Researcher: A tyrosine on one strand of the target, an Lrp/AsnC family transcriptional regulator, has a cluster of nanobody side chains gathered around it.

The target sequence is: MAEDKTSELTDFETGLLGWLCENNFHTEPWSTQKAAKQFKVKEEDIYEAVAALTRKVPQRIQVFYKNGALHIAAD

The starting nanobody is: QVQLQESGGGLVQPGGSLRLSCAASGFKFHLSTMSWVRQAPGEGREWVSYIINFVDNIYYADSVKGRFTIARDNVKNTLYLLMDSLKSDDTAVYYCARTEEPTEDDPSGRGKIVWGQGTQVTVSS

Here is the predicted structure of the unmutated complex.
Amino acid sequence: MAEDKTSELTDFETGLLGWLCENNFHTEPWSTQKAAKQFKVKEEDIYEAVAALTRKVPQRIQVFYKNGALHIAAD
Amino acid sequence: QVQLQESGGGLVQPGGSLRLSCAASGFKFHLSTMSWVRQAPGEGREWVSYIINFVDNIYYADSVKGRFTIARDNVKNTLYLLMDSLKSDDTAVYYCARTEEPTEDDPSGRGKIVWGQGTQVTVSS
Repeated sequence: MAEDKTSELTDFETGLLGWLCENNFHTEPWSTQKAAKQFKVKEEDIYEAVAALTRKVPQRIQVFYKNGALHIAAD
Repeated sequence: QVQLQESGGGLVQPGGSLRLSCAASGFKFHLSTMSWVRQAPGEGREWVSYIINFVDNIYYADSVKGRFTIARDNVKNTLYLLMDSLKSDDTAVYYCARTEEPTEDDPSGRGKIVWGQGTQVTVSS
């Protein structure tokens, strides 16, 4: 199936995806600490949510390495 | 404190194989972004491969695609580089490297890279 699985996202995953869409992390280095503070969660929770987004909505999220820095971005 | 220790280098004939290891400590290995980087004599450093561990995103430089494999063991906190079909052009010191992320305390900082001491790989007939 080529359909995205947005309806399977948790409330936290949905919120994280929306936050990624509102921020320009394509050009700014990713900070897990910043994301964890934003959502008041542990850093591990952020990594787990990003991993879940890459499985559930791979067409919506990019995780890549550029100019010596990690980027996690969404459109 | 982050520590990286490479091993497994040596002298090998063209066409041979080696497995490099990087023992890591002082950080959450299974969530890390890590690289193998090599430097030949008189040359700059070349990113050979990296892994974004928490999502299993892997990159290889064109010069090593199909011959090198990056791997990890999250129980042993060890990064590997499996090198097959070695050529003289692969002769270099190979470094394990870890990228740090910006923090609120250093928001202007680009991710720092922590380097191991390196392990020598020499491919000669």

How does this binder sit on the site?

Modeller: Every structure and outcome here is a computed prediction of binding, and none is a measurement. Numbering runs sequentially along each chain, without an antibody scheme. That tyrosine is the target's Tyr65, met by the binder's Thr33, Trp47, Tyr50 and Thr99. Nearby, the binder's CDR2 loop covers a hydrophobic patch including target Tyr47, Val50, Val63 and Leu70, while CDR3 reaches a polar stretch around target Thr32, Gln33 and Lys37.

Researcher: The first trial changes the binder's Glu101 to Ser, in CDR3. What happens?

Modeller: The modelled interaction gets much weaker. Glu101 hydrogen-bonds to target Thr32, including its backbone, and to Tyr47. Serine is probably too short to span them, although the variant has no reliable pose to confirm this. The parent sequence, meaning the best design so far, stays unchanged.

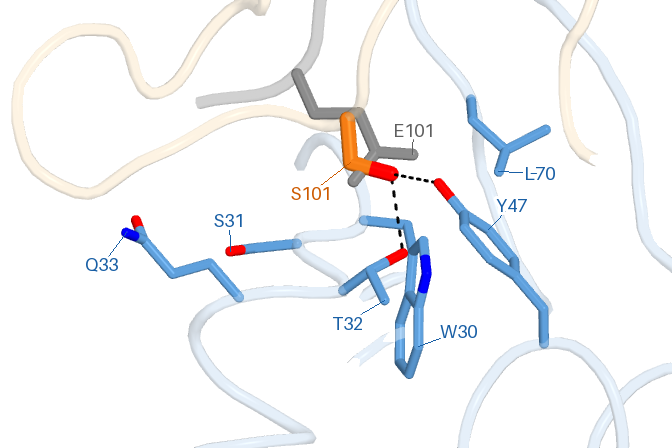
Glu101 to Ser, with the old side chain gray, the new one orange, and target residues including Thr32 and Tyr47 blue. These views use one predicted model apiece and draw its polar contacts as dashes; the description keeps to bonds found in a majority of the models.

Researcher: What about Val55 to Gln, in CDR2?

Modeller: By the model, that variant is far less likely to bind. Val55 rests against target Ala51 and Val63, both small and nonpolar. The glutamine's placement is uncertain, but a longer, polar side chain plausibly suits that surface poorly.

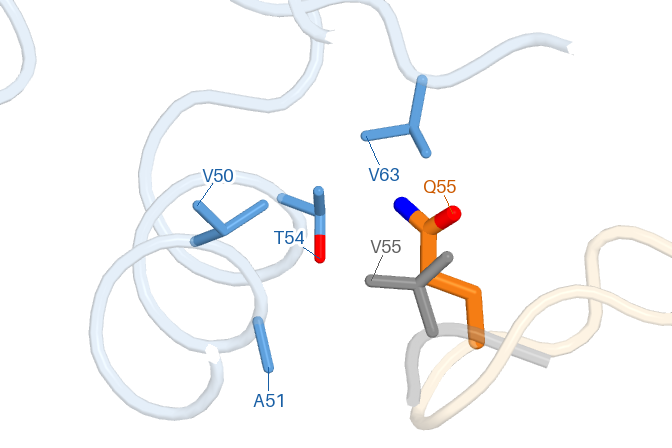
Val55 to Gln, laid onto the earlier design's pose, near target Ala51, Thr54 and Val63.

Researcher: And Tyr50 to Leu in CDR2, together with Arg110 to Gln in CDR3?

Modeller: The pair weakens the modelled interaction. In the parent sequence, Tyr50 lies against target Tyr65, and Arg110 hydrogen-bonds to the backbone of target Asn67. Both replacements are shorter and may miss those partners, but no dependable pose emerges, and their effects cannot be separated.

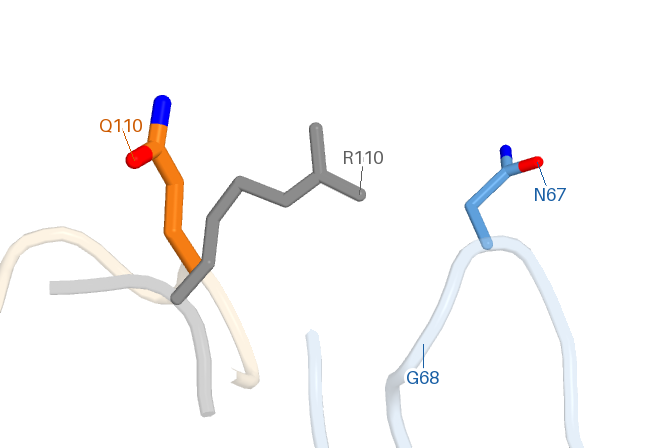
Arg110 to Gln beside target Asn67 and Gly68.

Researcher: How does Thr99 to His, in CDR3, fare?

Modeller: The modelled interaction gets stronger, so His99 enters the parent sequence. Threonine touches and hydrogen-bonds to target Tyr65; histidine keeps the packing, though the bond is absent here. Elsewhere, binder Val55 gains contact with target Thr54, and binder Tyr59 meets target Phe64 and bonds to the Val63 backbone. The benefit may come from how the wider interface settles.

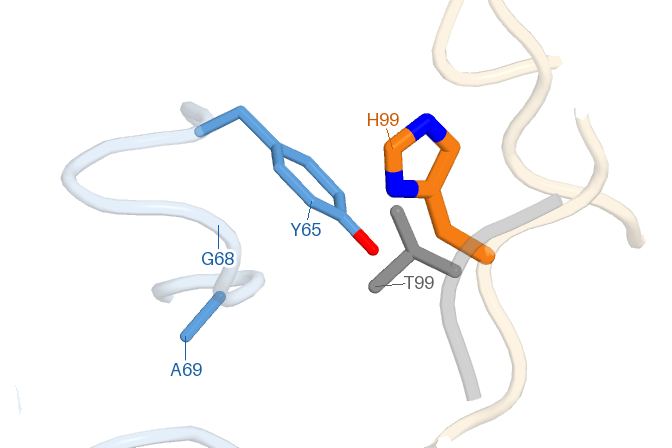
Thr99 to His beside target Tyr65, Gly68 and Ala69.

Researcher: With His99 in place, what does Glu101 to Ser do?

Modeller: It again makes the modelled interaction much weaker. Serine keeps the bond to the backbone of target Thr32 but loses those to the Thr32 and Tyr47 side chains. Binder Tyr59 also loses its new contacts, while binder Leu31 picks up target Glu44. This suggests that the site needs the reach and branched carboxylate of glutamate.

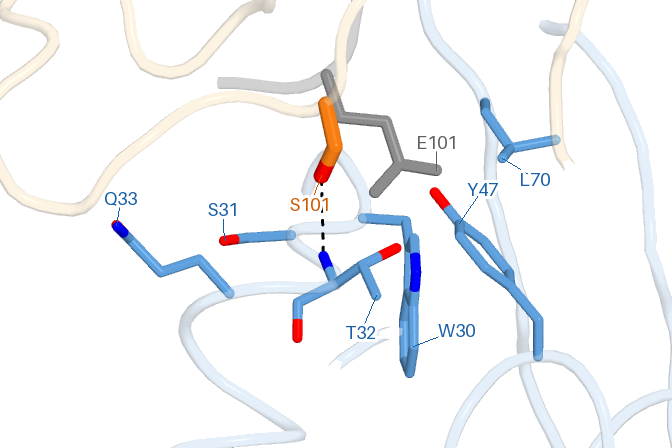
Glu101 to Ser among target Ser31, Thr32, Gln33 and Tyr47.

Researcher: What follows from Phe54 to Met, in CDR2?

Modeller: Binding becomes far less likely, by the model. Phe54 sits against target Tyr47, Val50 and Ile72, where a helix meets a strand. Methionine is hydrophobic too, but flexible and without a flat face. The variant cannot be placed with confidence, so the need for a ring is an inference.

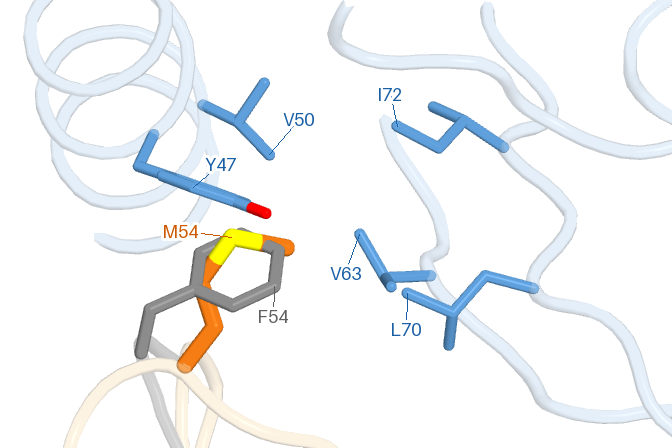
Phe54 to Met near target Tyr47, Val50 and Ile72.

Researcher: The next trial pairs Tyr50 to Val with Gly109 to Ala, in CDR3. What is the result?

Modeller: The modelled interaction gets weaker. Valine still touches target Tyr65 but cannot make the hydrogen bond that Tyr50 now forms with that residue's backbone. Gly109 only grazes target Pro29, and alanine has no lasting contact, although binder Pro102 gains one with Pro29. The lost bond is a plausible cause, but either mutation could contribute.

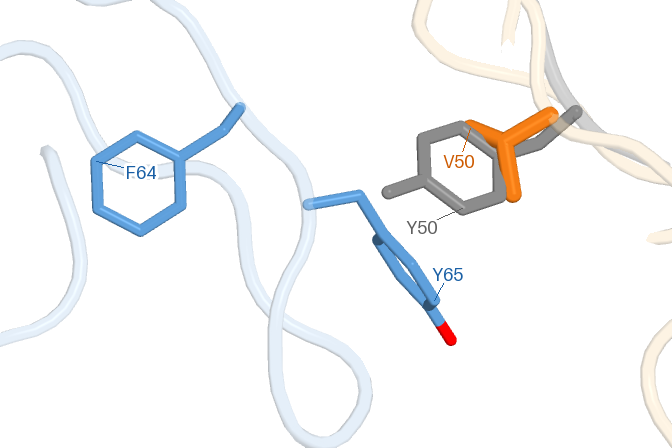
Tyr50 to Val beside target Phe64 and Tyr65.

Researcher: And His99 to Leu?

Modeller: The modelled interaction is about the same, and His99 stays. Leucine lies against target Tyr65 as histidine does, though binder Val55 loses target Thr54. Both residues are larger than the original threonine, so filling the space may matter more here than aromaticity or hydrogen bonding.

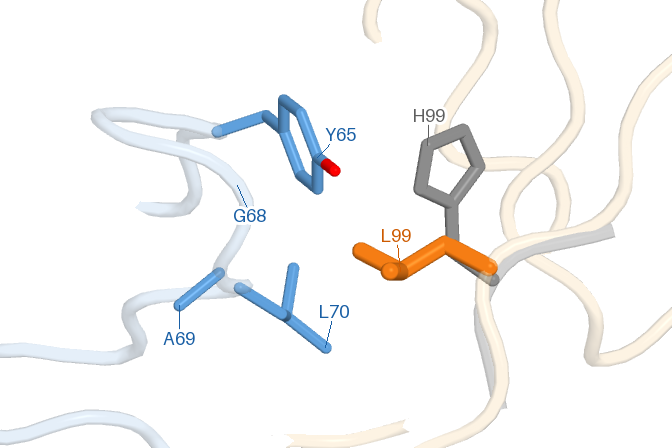
His99 to Leu near target Tyr65, Gly68 and Leu70.

Researcher: What does Ile113 to Thr, in CDR3, do?

Modeller: The design is more likely to bind, by the model, and Thr113 is carried forward. Neither side chain has a persistent contact with the target. Binder Glu101 gains packing against target Leu70, which could reflect a shift in the loop, but the contacts offer no direct explanation.

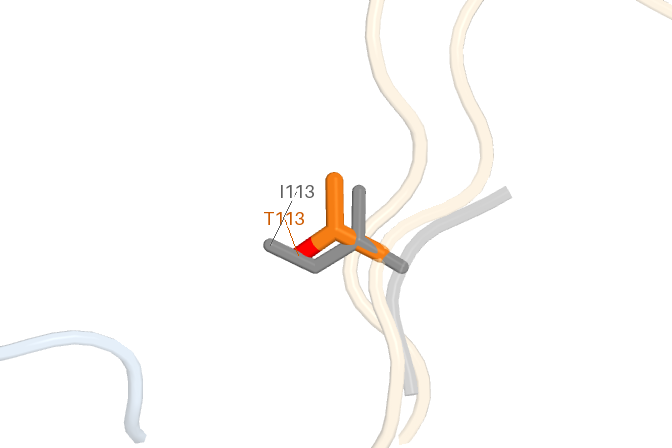
Ile113 to Thr, with no target residue close enough to be drawn.

Researcher: How about Ile52 to Val, in CDR2?

Modeller: The modelled interaction becomes much weaker. Ile52 fits among target Val63, Phe64 and Leu70, and valine, one carbon smaller, no longer reaches Phe64. Binder Glu101 also loses target Leu70, and binder Arg110 loses a contact with target Pro29. The patch seems to demand a close fit as well as hydrophobicity.

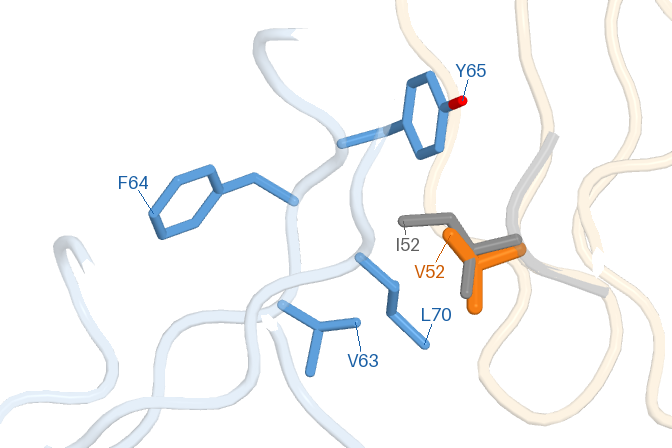
Ile52 to Val among target Val63, Phe64 and Leu70.

Researcher: And Ile52 to Met, combined with Thr103 to Asn in CDR3?

Modeller: This variant is far less likely to bind, by the model. It alters both the residue on that hydrophobic patch and Thr103, which touches target Gln33. Unbranched methionine may fit the patch poorly, but without a trustworthy pose or separate variants, the cause stays open.

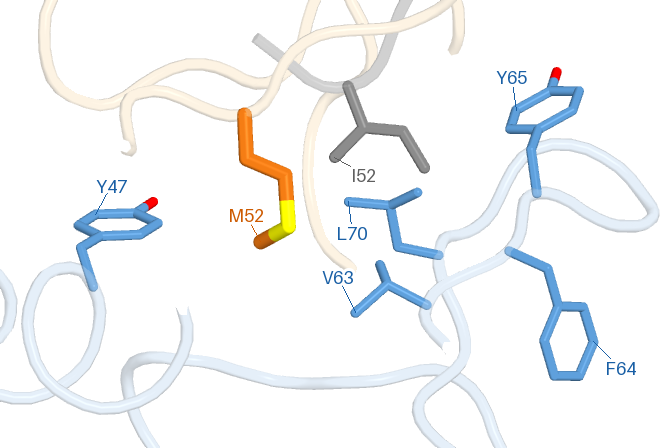
Ile52 to Met near target Tyr47, Val63, Phe64 and Leu70.

Researcher: What happens with Tyr50 to Phe alone?

Modeller: It weakens the modelled interaction. The ring still lies against target Tyr65, but the hydrogen bond to its backbone is gone, and binder Arg110 loses target Pro29. Since only a hydroxyl is removed, this is the cleanest indication that the hydroxyl contributes something beyond the ring's packing.

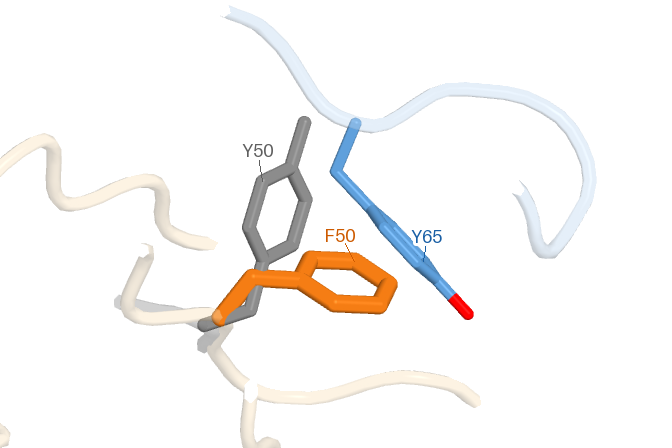
Tyr50 to Phe beside target Tyr65.

Researcher: What about Tyr50 to Arg together with Ile52 to Val?

Modeller: The modelled interaction gets weaker. Arginine touches target Tyr65 without the backbone bond. Val52 keeps target Leu70 but loses Val63 and Phe64, and binder Glu101 loses its Leu70 contact. The drop is smaller than with Ile52 to Val alone, a difference the contacts do not explain.

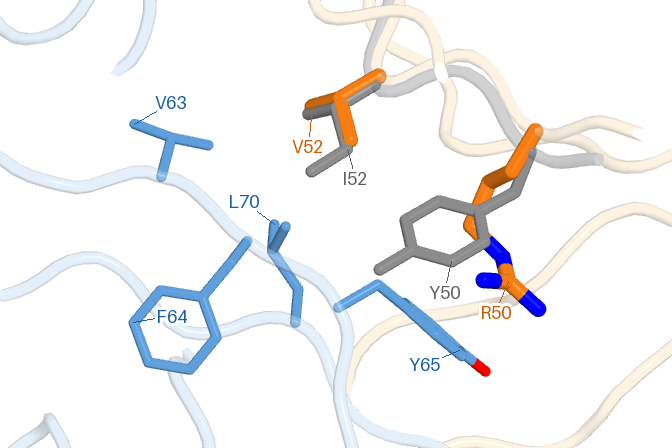
Ile52 to Val and Tyr50 to Arg near target Val63, Phe64, Tyr65 and Leu70.

Researcher: How does Tyr59 to Thr, in CDR2, turn out?

Modeller: By the model, it is about as likely to bind, and Tyr59 stays. Tyrosine hydrogen-bonds to the backbone of target Val63, whereas threonine makes no sustained contact, and binder Arg110 loses target Pro29. Both interactions therefore look dispensable in this setting.

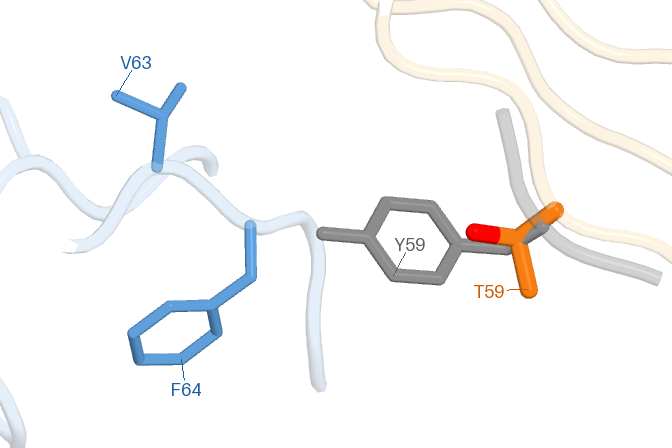
Tyr59 to Thr beside target Val63 and Phe64.

Researcher: What comes of Glu101 to Tyr with Arg110 to Pro?

Modeller: The modelled interaction is much weaker. Tyr101 touches target Tyr47 and Leu70 but makes none of glutamate's hydrogen bonds. Pro110 meets target Gly68, giving up Pro29 and the Asn67 backbone bond. Binder His99 and Pro102 lose their bonds to target Tyr65 and Ser31, respectively, and binder Phe54 loses target Ile72.

A new backbone bond from binder Gly111 to target Gly68, and packing of binder Glu104 against target Gln33, do not compensate. The result fits a need for Glu101, though proline may also reshape the loop.

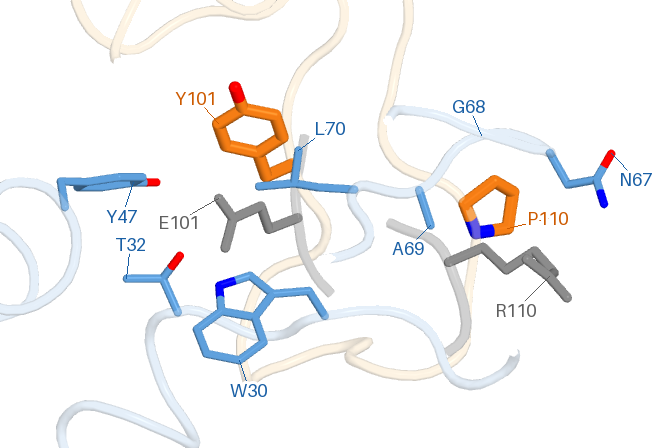
Glu101 to Tyr and Arg110 to Pro near target Thr32, Tyr47, Asn67 and Gly68.

Researcher: And Thr33 to Phe in CDR1, with Asn57 to Glu in CDR2?

Modeller: Together they make binding far less likely, by the model. Phe33 keeps target Tyr65 and adds Leu70, but binder His99 loses its packing and the hydrogen bond it now makes with Tyr65, and binder Phe54 loses target Ile72. Glu57 only brushes target Val63, whose backbone asparagine bonds to. The large ring may crowd out His99, though this trial cannot separate the mutations.

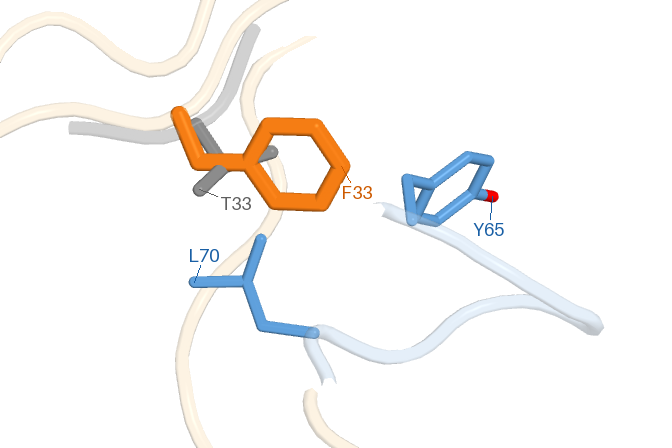
Thr33 to Phe beside target Tyr65 and Leu70.

Researcher: What does Asn57 to Ile do?

Modeller: The modelled interaction is essentially unchanged, so Asn57 stays. Isoleucine trades the hydrogen bond to the backbone of target Val63 for nonpolar contact with the same residue. This position apparently accepts either way of meeting the strand.

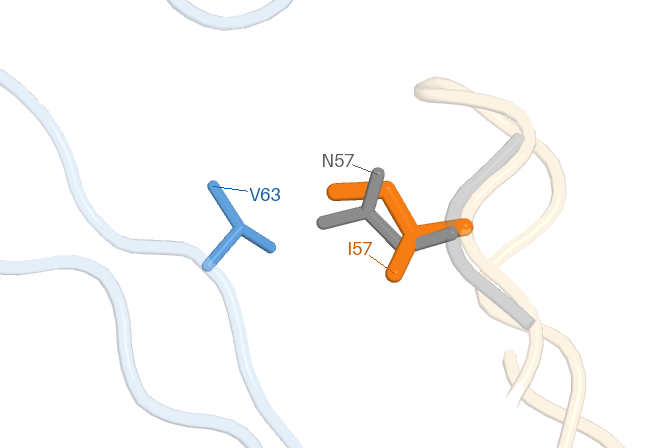
Asn57 to Ile beside target Val63.

Researcher: How about Asn53 to Ile in CDR2, with Lys112 to Arg in CDR3?

Modeller: The modelled interaction gets stronger, and both mutations join the parent sequence. Neither position holds a contact with the target before or after, and binder Phe54 even loses target Ile72. The contacts do not account for the gain, and neither mutation can be credited alone.

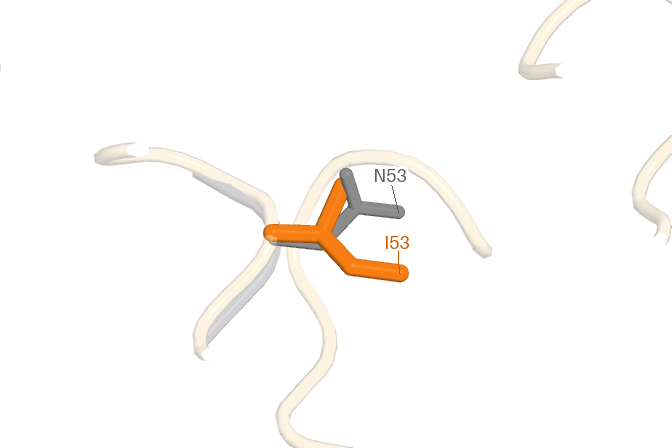
Asn53 to Ile, with no target residue near enough to be drawn.

Researcher: And Phe54 to Trp, with Glu104 to Asp in CDR3?

Modeller: Binding is about as likely as before, by the model, and neither is kept. Tryptophan retains target Tyr47 and Val50 and adds Leu70. The shorter aspartate keeps the salt bridge to target Lys37, but loses the packing against it and the backbone-mediated bond to target Gln33. Preserving a ring and a negative charge may suffice, or a gain and a loss may cancel.

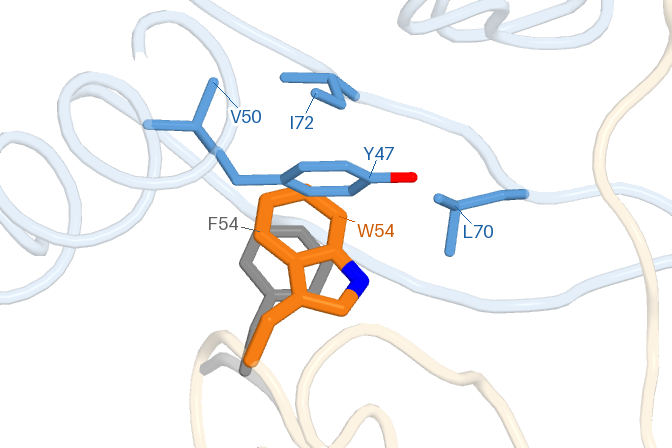
Phe54 to Trp among target Tyr47, Val50, Leu70 and Ile72.

Researcher: Which design is best overall?

Modeller: It carries Asn53 to Ile, Thr99 to His, Lys112 to Arg and Ile113 to Thr. Its modelled interaction is much stronger than the starting design's, and its interface is predicted with confidence.

Its sequence is: QVQLQESGGGLVQPGGSLRLSCAASGFKFHLSTMSWVRQAPGEGREWVSYIIIFVDNIYYADSVKGRFTIARDNVKNTLYLLMDSLKSDDTAVYYCARHEEPTEDDPSGRGRTVWGQGTQVTVSS

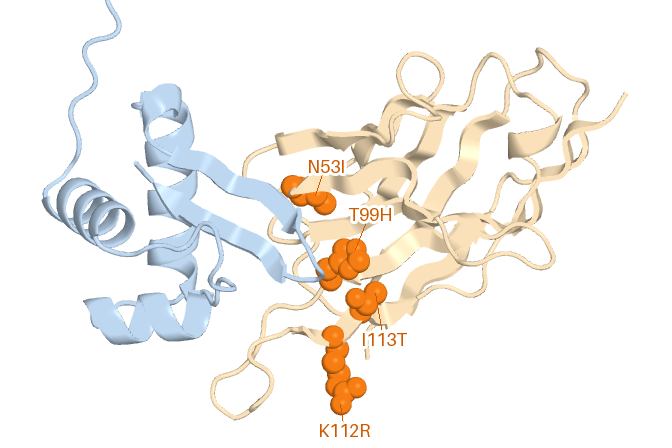
The whole final complex, with the target pale blue, the binder pale orange and the side chains that differ from the start as orange spheres.

Researcher: What does this target want from a binder?

Modeller: The predictions favor glutamate at binder position 101, bridging target Thr32 and Tyr47, and a closely fitted hydrophobic CDR2, with isoleucine at 52, an aromatic ring at 54 and compact valine at 55. Around target Tyr65, they favor a binder tyrosine at 50, hydroxyl included, and histidine or leucine at 99. The best design also keeps salt bridges from binder Lys28 and Glu104 to target Glu44 and Lys37, though no trial isolates their value.

Binder positions 57 and 59 tolerate some change, and loop residues that do not touch the target can still improve the prediction. The model disfavors shortening 52 or 101, methionine at 54 and glutamine at 55. A bulky residue at 33 and replacements for Arg110 also call for caution, although that evidence comes only from paired mutations.